# Nanobody designs against a Nitrospirota DUF1284 protein

Target, a DUF1284 domain-containing protein from a Nitrospirota bacterium: MIKLRGHHLVCLHFFSGESFSEEFISNLRDIKKRANEGETINTGYQADDICKMCVYLKNKKCLYSENADIEIMNMDKTAMALLELKQNTNLKWQKISARLPSMFKDWYIKYCVECDWLNICRKNKEFLKLIAAF

Starting nanobody (VHH): QVQLQESGGGLVQPGGSLRLSCAASGLTSSRYRMSWYRQAPGKERELVATTGKKGIYPQYADSVKGRFTISRDNAKNTVSLQMNSLKPEDTAVYYCNLESVEDDELYVYWGQGTQVTVSS

Backbone model:
Amino acid sequence: MIKLRGHHLVCLHFFSGESFSEEFISNLRDIKKRANEGETINTGYQADDICKMCVYLKNKKCLYSENADIEIMNMDKTAMALLELKQNTNLKWQKISARLPSMFKDWYIKYCVECDWLNICRKNKEFLKLIAAF
Amino acid sequence: QVQLQESGGGLVQPGGSLRLSCAASGLTSSRYRMSWYRQAPGKERELVATTGKKGIYPQYADSVKGRFTISRDNAKNTVSLQMNSLKPEDTAVYYCNLESVEDDELYVYWGQGTQVTVSS
């Protein structure tokens, strides 16, 4: 079972882990492979299986900036609302992927425009397909 | 009405430096992204540098990485591009780009461009 917080349900479709450690990237690739192979995803609002290898995780909080943990929690809530998911829900990655086209314009406008990592996601073909449909 | 004012272009010798600046006025939103693009004669416009709101991970074209630095001043709605170790192939018109979220819609604005010429 893979635990993913709300915004990871969206962003991990596109994010390569560029700028992060080799340990983070290796973990991200393993989780993506397991998800694509049909391992069950459990949804939540807390530091998850991706966060465990992140250098910004301190005391179960994201510290990449002063207000990051609050901002990330709000992103998680928005992602869950737009995906029409509740916390502690079990589902397959492909079901999450199928919901992206109907919500991605709202997500892009709310978070991607200002995101520090946007150009990493812009290298992803599925990201480009989604924004082209705007 | 949103307007972008670029400055800092000019003629410089190879190895020289320039600093470009772009100020946005008339913004109705604090939710935006500013970037630098360039277009050399006979080529398509290309992204040079972009940065998000916090500036944690700016991104650059491979051809300028390590030589150019983008920075953003959120209080002044200004983006700057420090260009060091300039080469003749950096000769282009440099454009400021603004992607703005206004009333939950995405708008894209361009500056008029500023000429950078790197020549002996």
């Amino acid at each position: 079972m893979i635990k993913l917080r709300g915004h990871h349900l969206v962003c991990l479709h596109f994010f390569s882990g560029e700028s992060f450690s080799e340990e983070f990237i290796s973990n991200l690739r393993d989780i993506k492979k397991r998800a694509n192979e049909g391992e069950t995803i459990n949804t939540g609002y807390q530091a998850d299986d991706i966060c465990k290898m992140c250098v910004y995780l301190k005391n179960k909080k994201c510290l990449y900036s002063e207000n990051a943990d609050i901002e990330i929690m709000n992103m998680d809530k928005t992602a869950m609302a737009l995906l029409e998911l509740k916390q502690n829900t079990n589902l397959k990655w492909q079901k999450i992927s199928a919901r992206l086209p109907s919500m991605f314009k709202d997500w892009y406008i709310k978070y991607c425009v200002e995101c520090d990592w946007l150009n990493i996601c812009r290298k992803n073909k599925e990201f480009l397909k989604l924004i082209a449909a705007f | 009405q949103v307007q972008l004012q670029e400055s800092g272009g000019g003629l410089v010798q190879p190895g020289g430096s320039l600093r470009l600046s772009c100020a946005a006025s008339g913004l109705t939103s604090s939710r935006y992204r500013m970037s630098w693009y360039r277009q050399a004669p006979g080529k398509e416009r290309e992204l040079v540098a972009t940065t998000g709101k916090k500036g944690i991970y700016p991104q650059y074209a491979d051809s300028v990485k390590g030589r150019f630095t983008i920075s953003r001043d959120n209080a002044k709605n200004t983006v700057s591009l420090q260009m060091n170790s300039l080469k003749p192939e950096d000769t282009a018109v440099y454009y400021c780009n603004l992607e703005s979220v206004e009333d939950d819609e995405l708008y894209v604005y361009w500056g008029q461009g500023t000429q950078v010429t790197v020549s002996s």

The site centred on the target's stretch from Lys105 to Arg122, where helical residues flank a loop containing Cys115, Asp116 and Trp117. Tyr64, Ser65 and Glu71 lay nearby. Numbering runs sequentially along each chain and follows no antibody scheme.

All structures and effects on binding described here were computed, and none was measured. Each design was made from, and compared with, the best one so far, called the baseline.

## The CDR1 and CDR2 face

The first design combined R31F and G52N. In CDR1, Arg31 had formed a salt bridge with target Glu114 and hydrogen bonds to the backbone of Ile109 and Lys110. Gly52, in CDR2, had only grazed target residues 114–116. Predicted affinity decreased sharply, and no reliable complex emerged. Either the lost arginine contacts or crowding at position 52 could have been responsible.

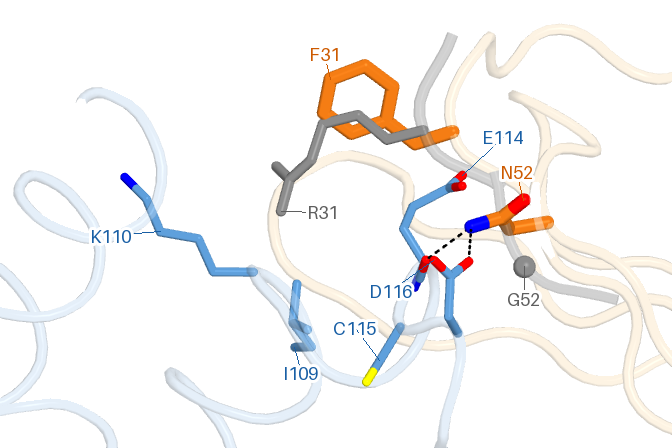
R31F and G52N near target Ile109, Lys110 and Glu114 to Asp116, with old side chains in gray, new ones in orange and target residues in blue. The close-ups each come from a single predicted structure, whose polar contacts are dashed; the discussion ignores those that don't recur across predictions.

K53I and Q59K both altered CDR2. Lys53 had held target Glu114 through a salt bridge and a backbone hydrogen bond, while Gln59 rested against target Asn119. The predicted effect was strongly negative, with the binding mode left uncertain. Isoleucine cannot pair with an acid, and lysine added a charge at 59, but the two effects could not be separated.

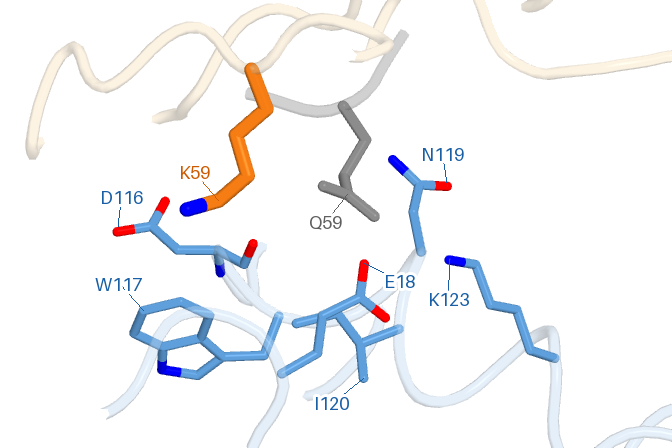
Q59K with target Asp116, Trp117, Asn119 and Ile120.

## Around target Leu118 and Asn119

T50H replaced a CDR2 threonine that lay against target Asn119. This design was a poorer predicted binder, even though the histidine hydrogen-bonded to Asn119 and also reached Leu118. The ring may have been too bulky for the space.

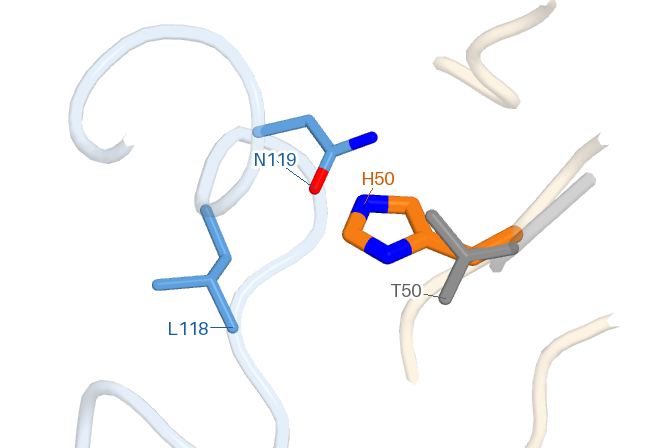
T50H beside target Leu118 and Asn119.

R33F was paired with D104E. Arg33, in CDR1, had hydrogen-bonded to the backbone of target Val113 and Cys115 and leaned on Val113 and Leu118. Asp104, in CDR3, had merely brushed target Ile109. The pair was expected to reduce affinity greatly, and the nanobody could not be placed with confidence. Arg33 was the likelier loss, since phenylalanine has no side-chain hydrogen-bond donor.

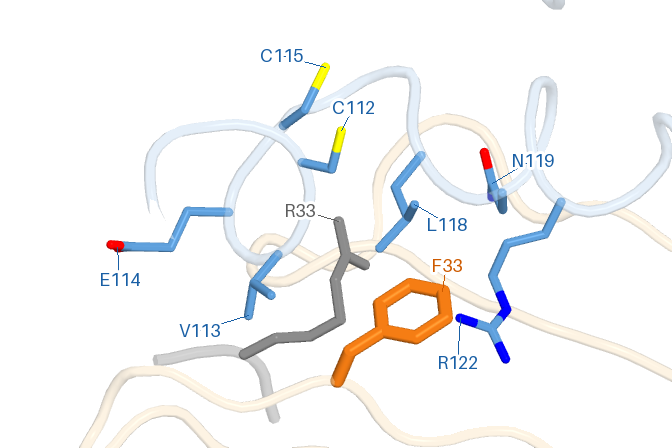
R33F with target Val113, Cys115, Leu118 and Arg122.

R33Y changed the same backbone-gripping arginine on its own. Predicted affinity decreased. Tyrosine still lay against target Val113 and Leu118 and found a hydrogen bond to the Asn119 backbone, but the bonds to Val113 and Cys115 disappeared. Both aromatic results suggested that a ring could not replace arginine's long reach and multiple donors.

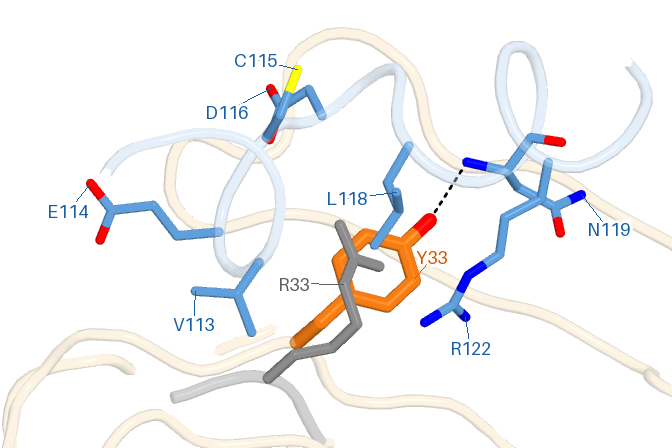
R33Y among target Val113, Cys115, Leu118 and Asn119.

## Beside target Glu114 and Asp116

R31G removed the arginine that paired with target Glu114, and G55L enlarged a CDR2 glycine whose backbone bonded to target Asp116. The predicted effect was roughly neutral. Leu55 kept the backbone bond, while Gly31 made little contact. Framework Arg72 formed a salt bridge with Glu114 as Lys53 lost its own, so Arg31 appeared dispensable, perhaps because another cation could serve.

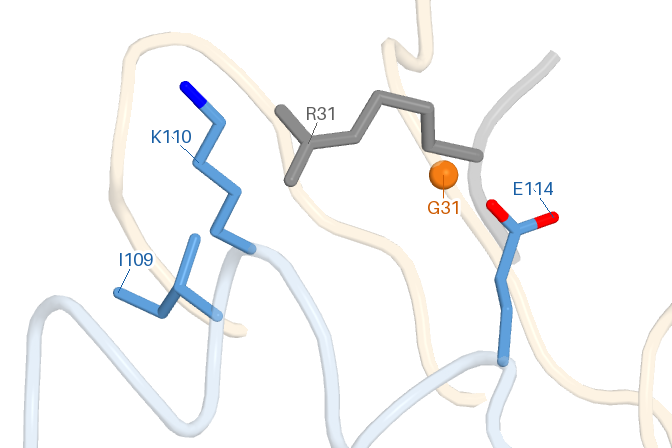
R31G near target Ile109, Lys110 and Glu114.

Another design joined R31G to G52R, giving up the same Arg31 contacts and replacing the glycine that skimmed target residues 114–116. It was a much poorer predicted binder, with no dependable pose. Because R31G had been tolerated alongside G55L, suspicion fell on the long side chain at 52.

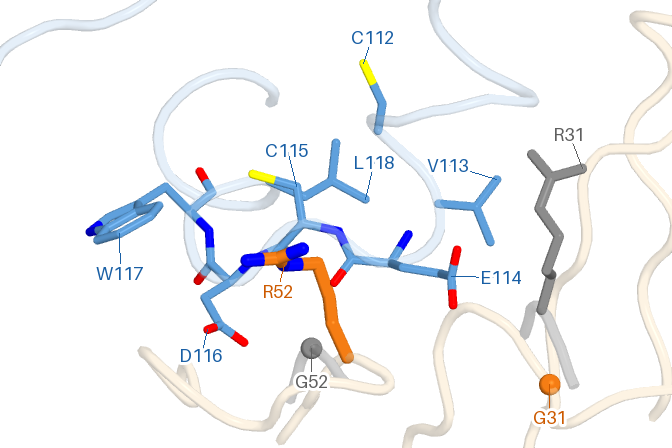
R31G and G52R laid onto the baseline's pose, beside target residues Cys112 to Leu118.

## CDR3 and the loop margins

V108T changed a valine in the binder's CDR3 that had no stable contact with the target. The predicted effect was positive, and this design became the baseline. Thr108 made no steady contact either, but binder Leu106 now met target Ile109 and Phe134. Binder Glu99 lost its hydrogen bond to target Tyr108, and Arg33 came close to the like-charged target Arg122. A similarly shaped but polar side chain may have resettled CDR3, though the contacts gave no direct explanation.

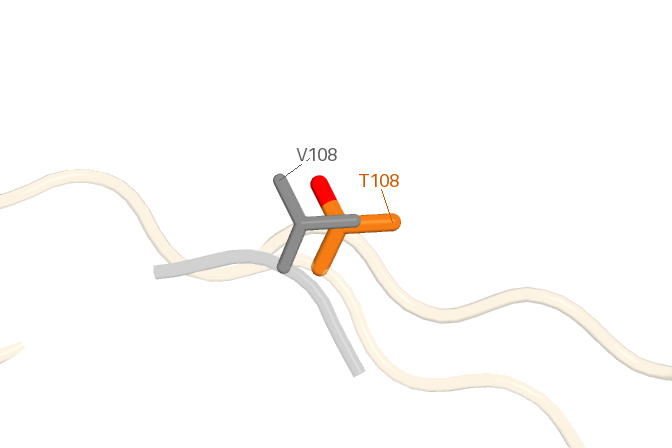
V108T, with no target residue close enough to be drawn.

R31G was next combined with P58A. In this baseline, Arg31 bonded to the backbone of target Ile109 and rested on Glu114, while Pro58 in CDR2 had no lasting contact. Predicted affinity increased, and both changes were carried forward. Neither new residue engaged the target appreciably. However, binder Tyr32 and Tyr57 gained backbone hydrogen bonds to target Glu114 and Asp116, respectively, while the Lys53 salt bridge was lost. More flexible loops may have settled closer to the target, but neither change could be credited alone.

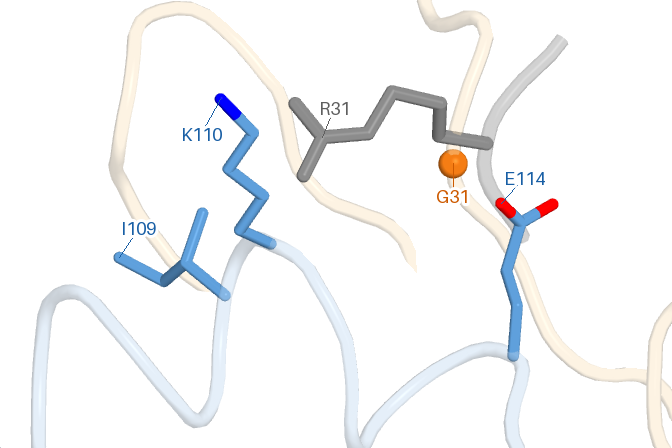
R31G with target Ile109, Lys110 and Glu114.

D104N neutralised an aspartate lying at the fringe of target Lys105 and Ile109. Predicted affinity was essentially unchanged, and the baseline stayed. Asn104 only grazed Ile109, suggesting that this charge mattered little.

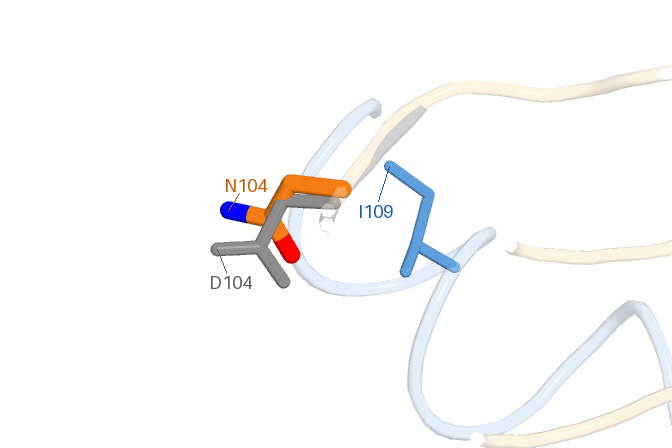
D104N near target Ile109.

D104N was then tried with Y57T. The CDR2 tyrosine had lain against target Ser19, Asp116, Trp117 and Ile120, with a backbone bond to Asp116. This design was a better predicted binder and became the baseline. Thr57 kept the Asp116 bond and the Trp117 contact, and added hydrogen bonds to target Tyr64 through both backbone and side chain. Asn104 remained peripheral. Since D104N alone had been neutral, the gain probably came from the small hydroxyl-bearing residue fitting against Tyr64.

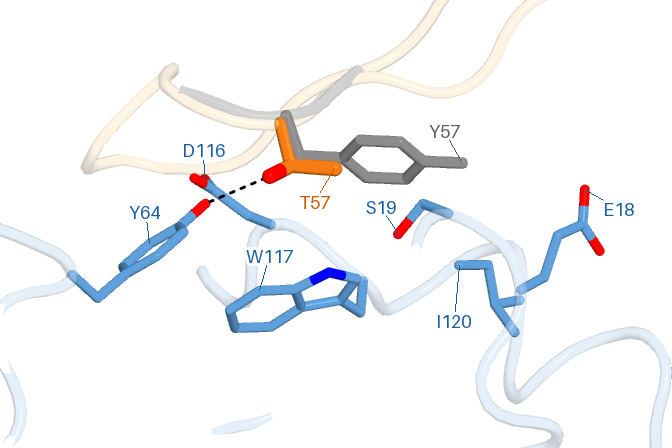
Y57T among target Ser19, Tyr64, Asp116, Trp117 and Ile120.

## CDR2 and CDR1 along the target's central loop

G52Y replaced a glycine whose backbone now hydrogen-bonded to target Asp116. The change was expected to hurt severely, and no credible complex was modelled. Made alone, it supported the reading of the designs carrying Asn52 and Arg52: the loop probably passed too close to the target to admit a side chain.

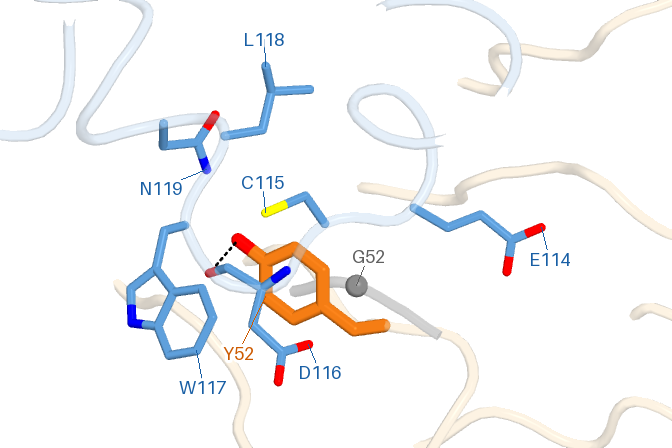
G52Y beside target residues Glu114 to Asn119.

T50L exchanged the threonine resting on target Asn119 for a larger, nonpolar residue. Predicted affinity decreased steeply. Leu50 hardly reached Asn119, and the backbone bonds from binder Tyr32 to target Glu114 and from binder Thr57 to target Tyr64 were lost. As with histidine, extra bulk seemed to disturb the fit.

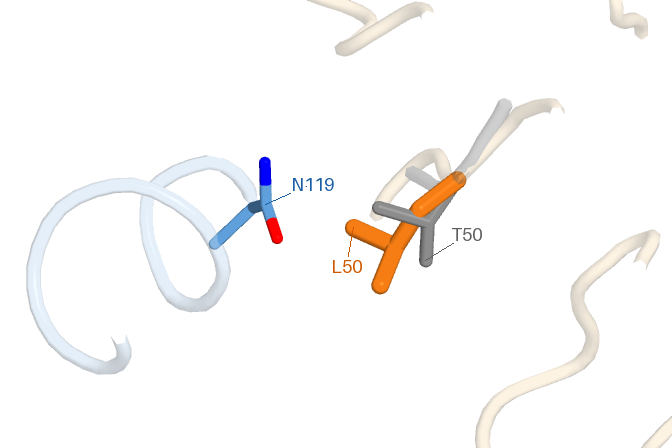
T50L next to target Asn119.

Y32N and I56R were made together. Tyr32 had supplied a backbone bond to target Glu114. Ile56 had lain against target Tyr64 and Ser65, with a backbone bond to Asp116. The predicted effect was strongly negative. Arg56 preserved those contacts and added a bond to the Tyr64 backbone, but Asn32 lost its hold on Glu114, as did binder Arg72. Weaker anchoring at Glu114 was a plausible cause, although neither change was isolated.

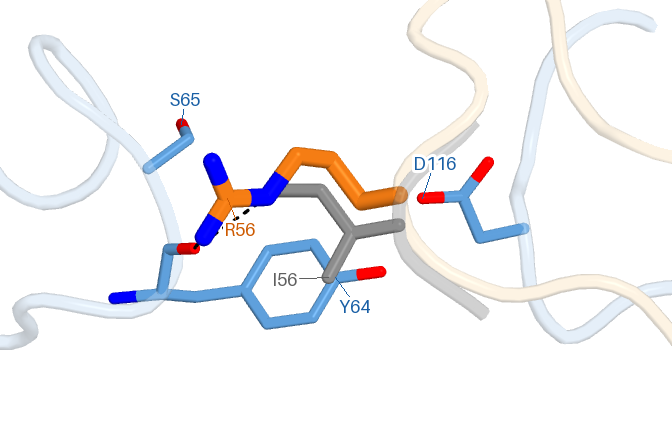
I56R with target Tyr64, Ser65 and Asp116.

G31D and Y32F altered the glycine that skimmed target Val113 and Glu114 and the tyrosine whose backbone bonded to Glu114. Together they were expected to reduce affinity substantially. Asp31 placed a negative charge beside Glu114, and Phe32 lost the backbone bond. Salt bridges from binder Arg72 to target Glu114 and from binder Glu105 to target Lys105 also broke. Charge repulsion was a likely contributor, though the missing tyrosine hydroxyl may have mattered too.

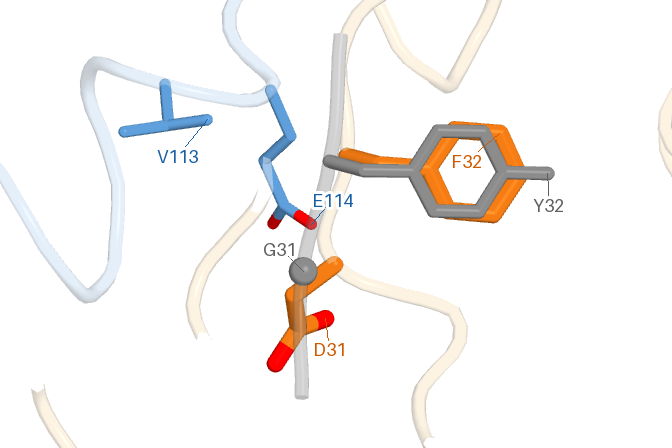
G31D and Y32F beside target Val113 and Glu114.

## The assembled interface

The best design carried R31G, Y57T, P58A, D104N and V108T. It was a far better predicted binder than the starting nanobody, and its interface was modelled with confidence.

Final sequence: QVQLQESGGGLVQPGGSLRLSCAASGLTSSGYRMSWYRQAPGKERELVATTGKKGITAQYADSVKGRFTISRDNAKNTVSLQMNSLKPEDTAVYYCNLESVEDNELYTYWGQGTQVTVSS

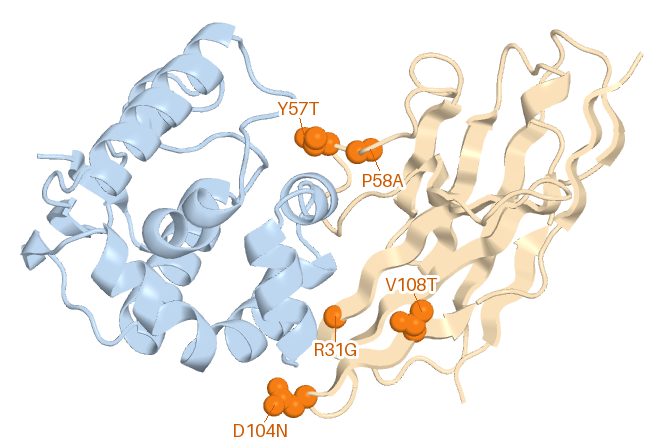
The whole final complex, with the target in pale blue, the binder in pale orange and side chains that differ from the start as orange spheres.

## What the target wants

The predictions favored a binder that followed target residues 113–119 closely, largely through backbone hydrogen bonds. CDR2 carried much of this, with Lys53 bonding to target Glu114 and binder positions 52, 55, 56 and 57 to target Asp116. The preferred side chains were glycine at 52, a compact threonine at 50, threonine at 57 for target Tyr64, and arginine at 33 for the backbone of target Val113 and Cys115. Tyr32 was best retained, although it was never changed alone.

Around this core, the favored model paired binder Lys54, Arg72, Glu99 and Glu105 with target Glu71, Glu114, Arg122 and Lys105, respectively. Binder Gln59 bonded to the backbone of target Asp116 and Asn119, while the nonpolar Val101 and Leu106 covered target Ile109. Position 31 needed no side chain, 104 needed no charge, and 108 did better as threonine than as valine.

The predictions argued against bulk at 50 or 52, aromatic rings at 33 and, less certainly, an acid at 31 next to target Glu114.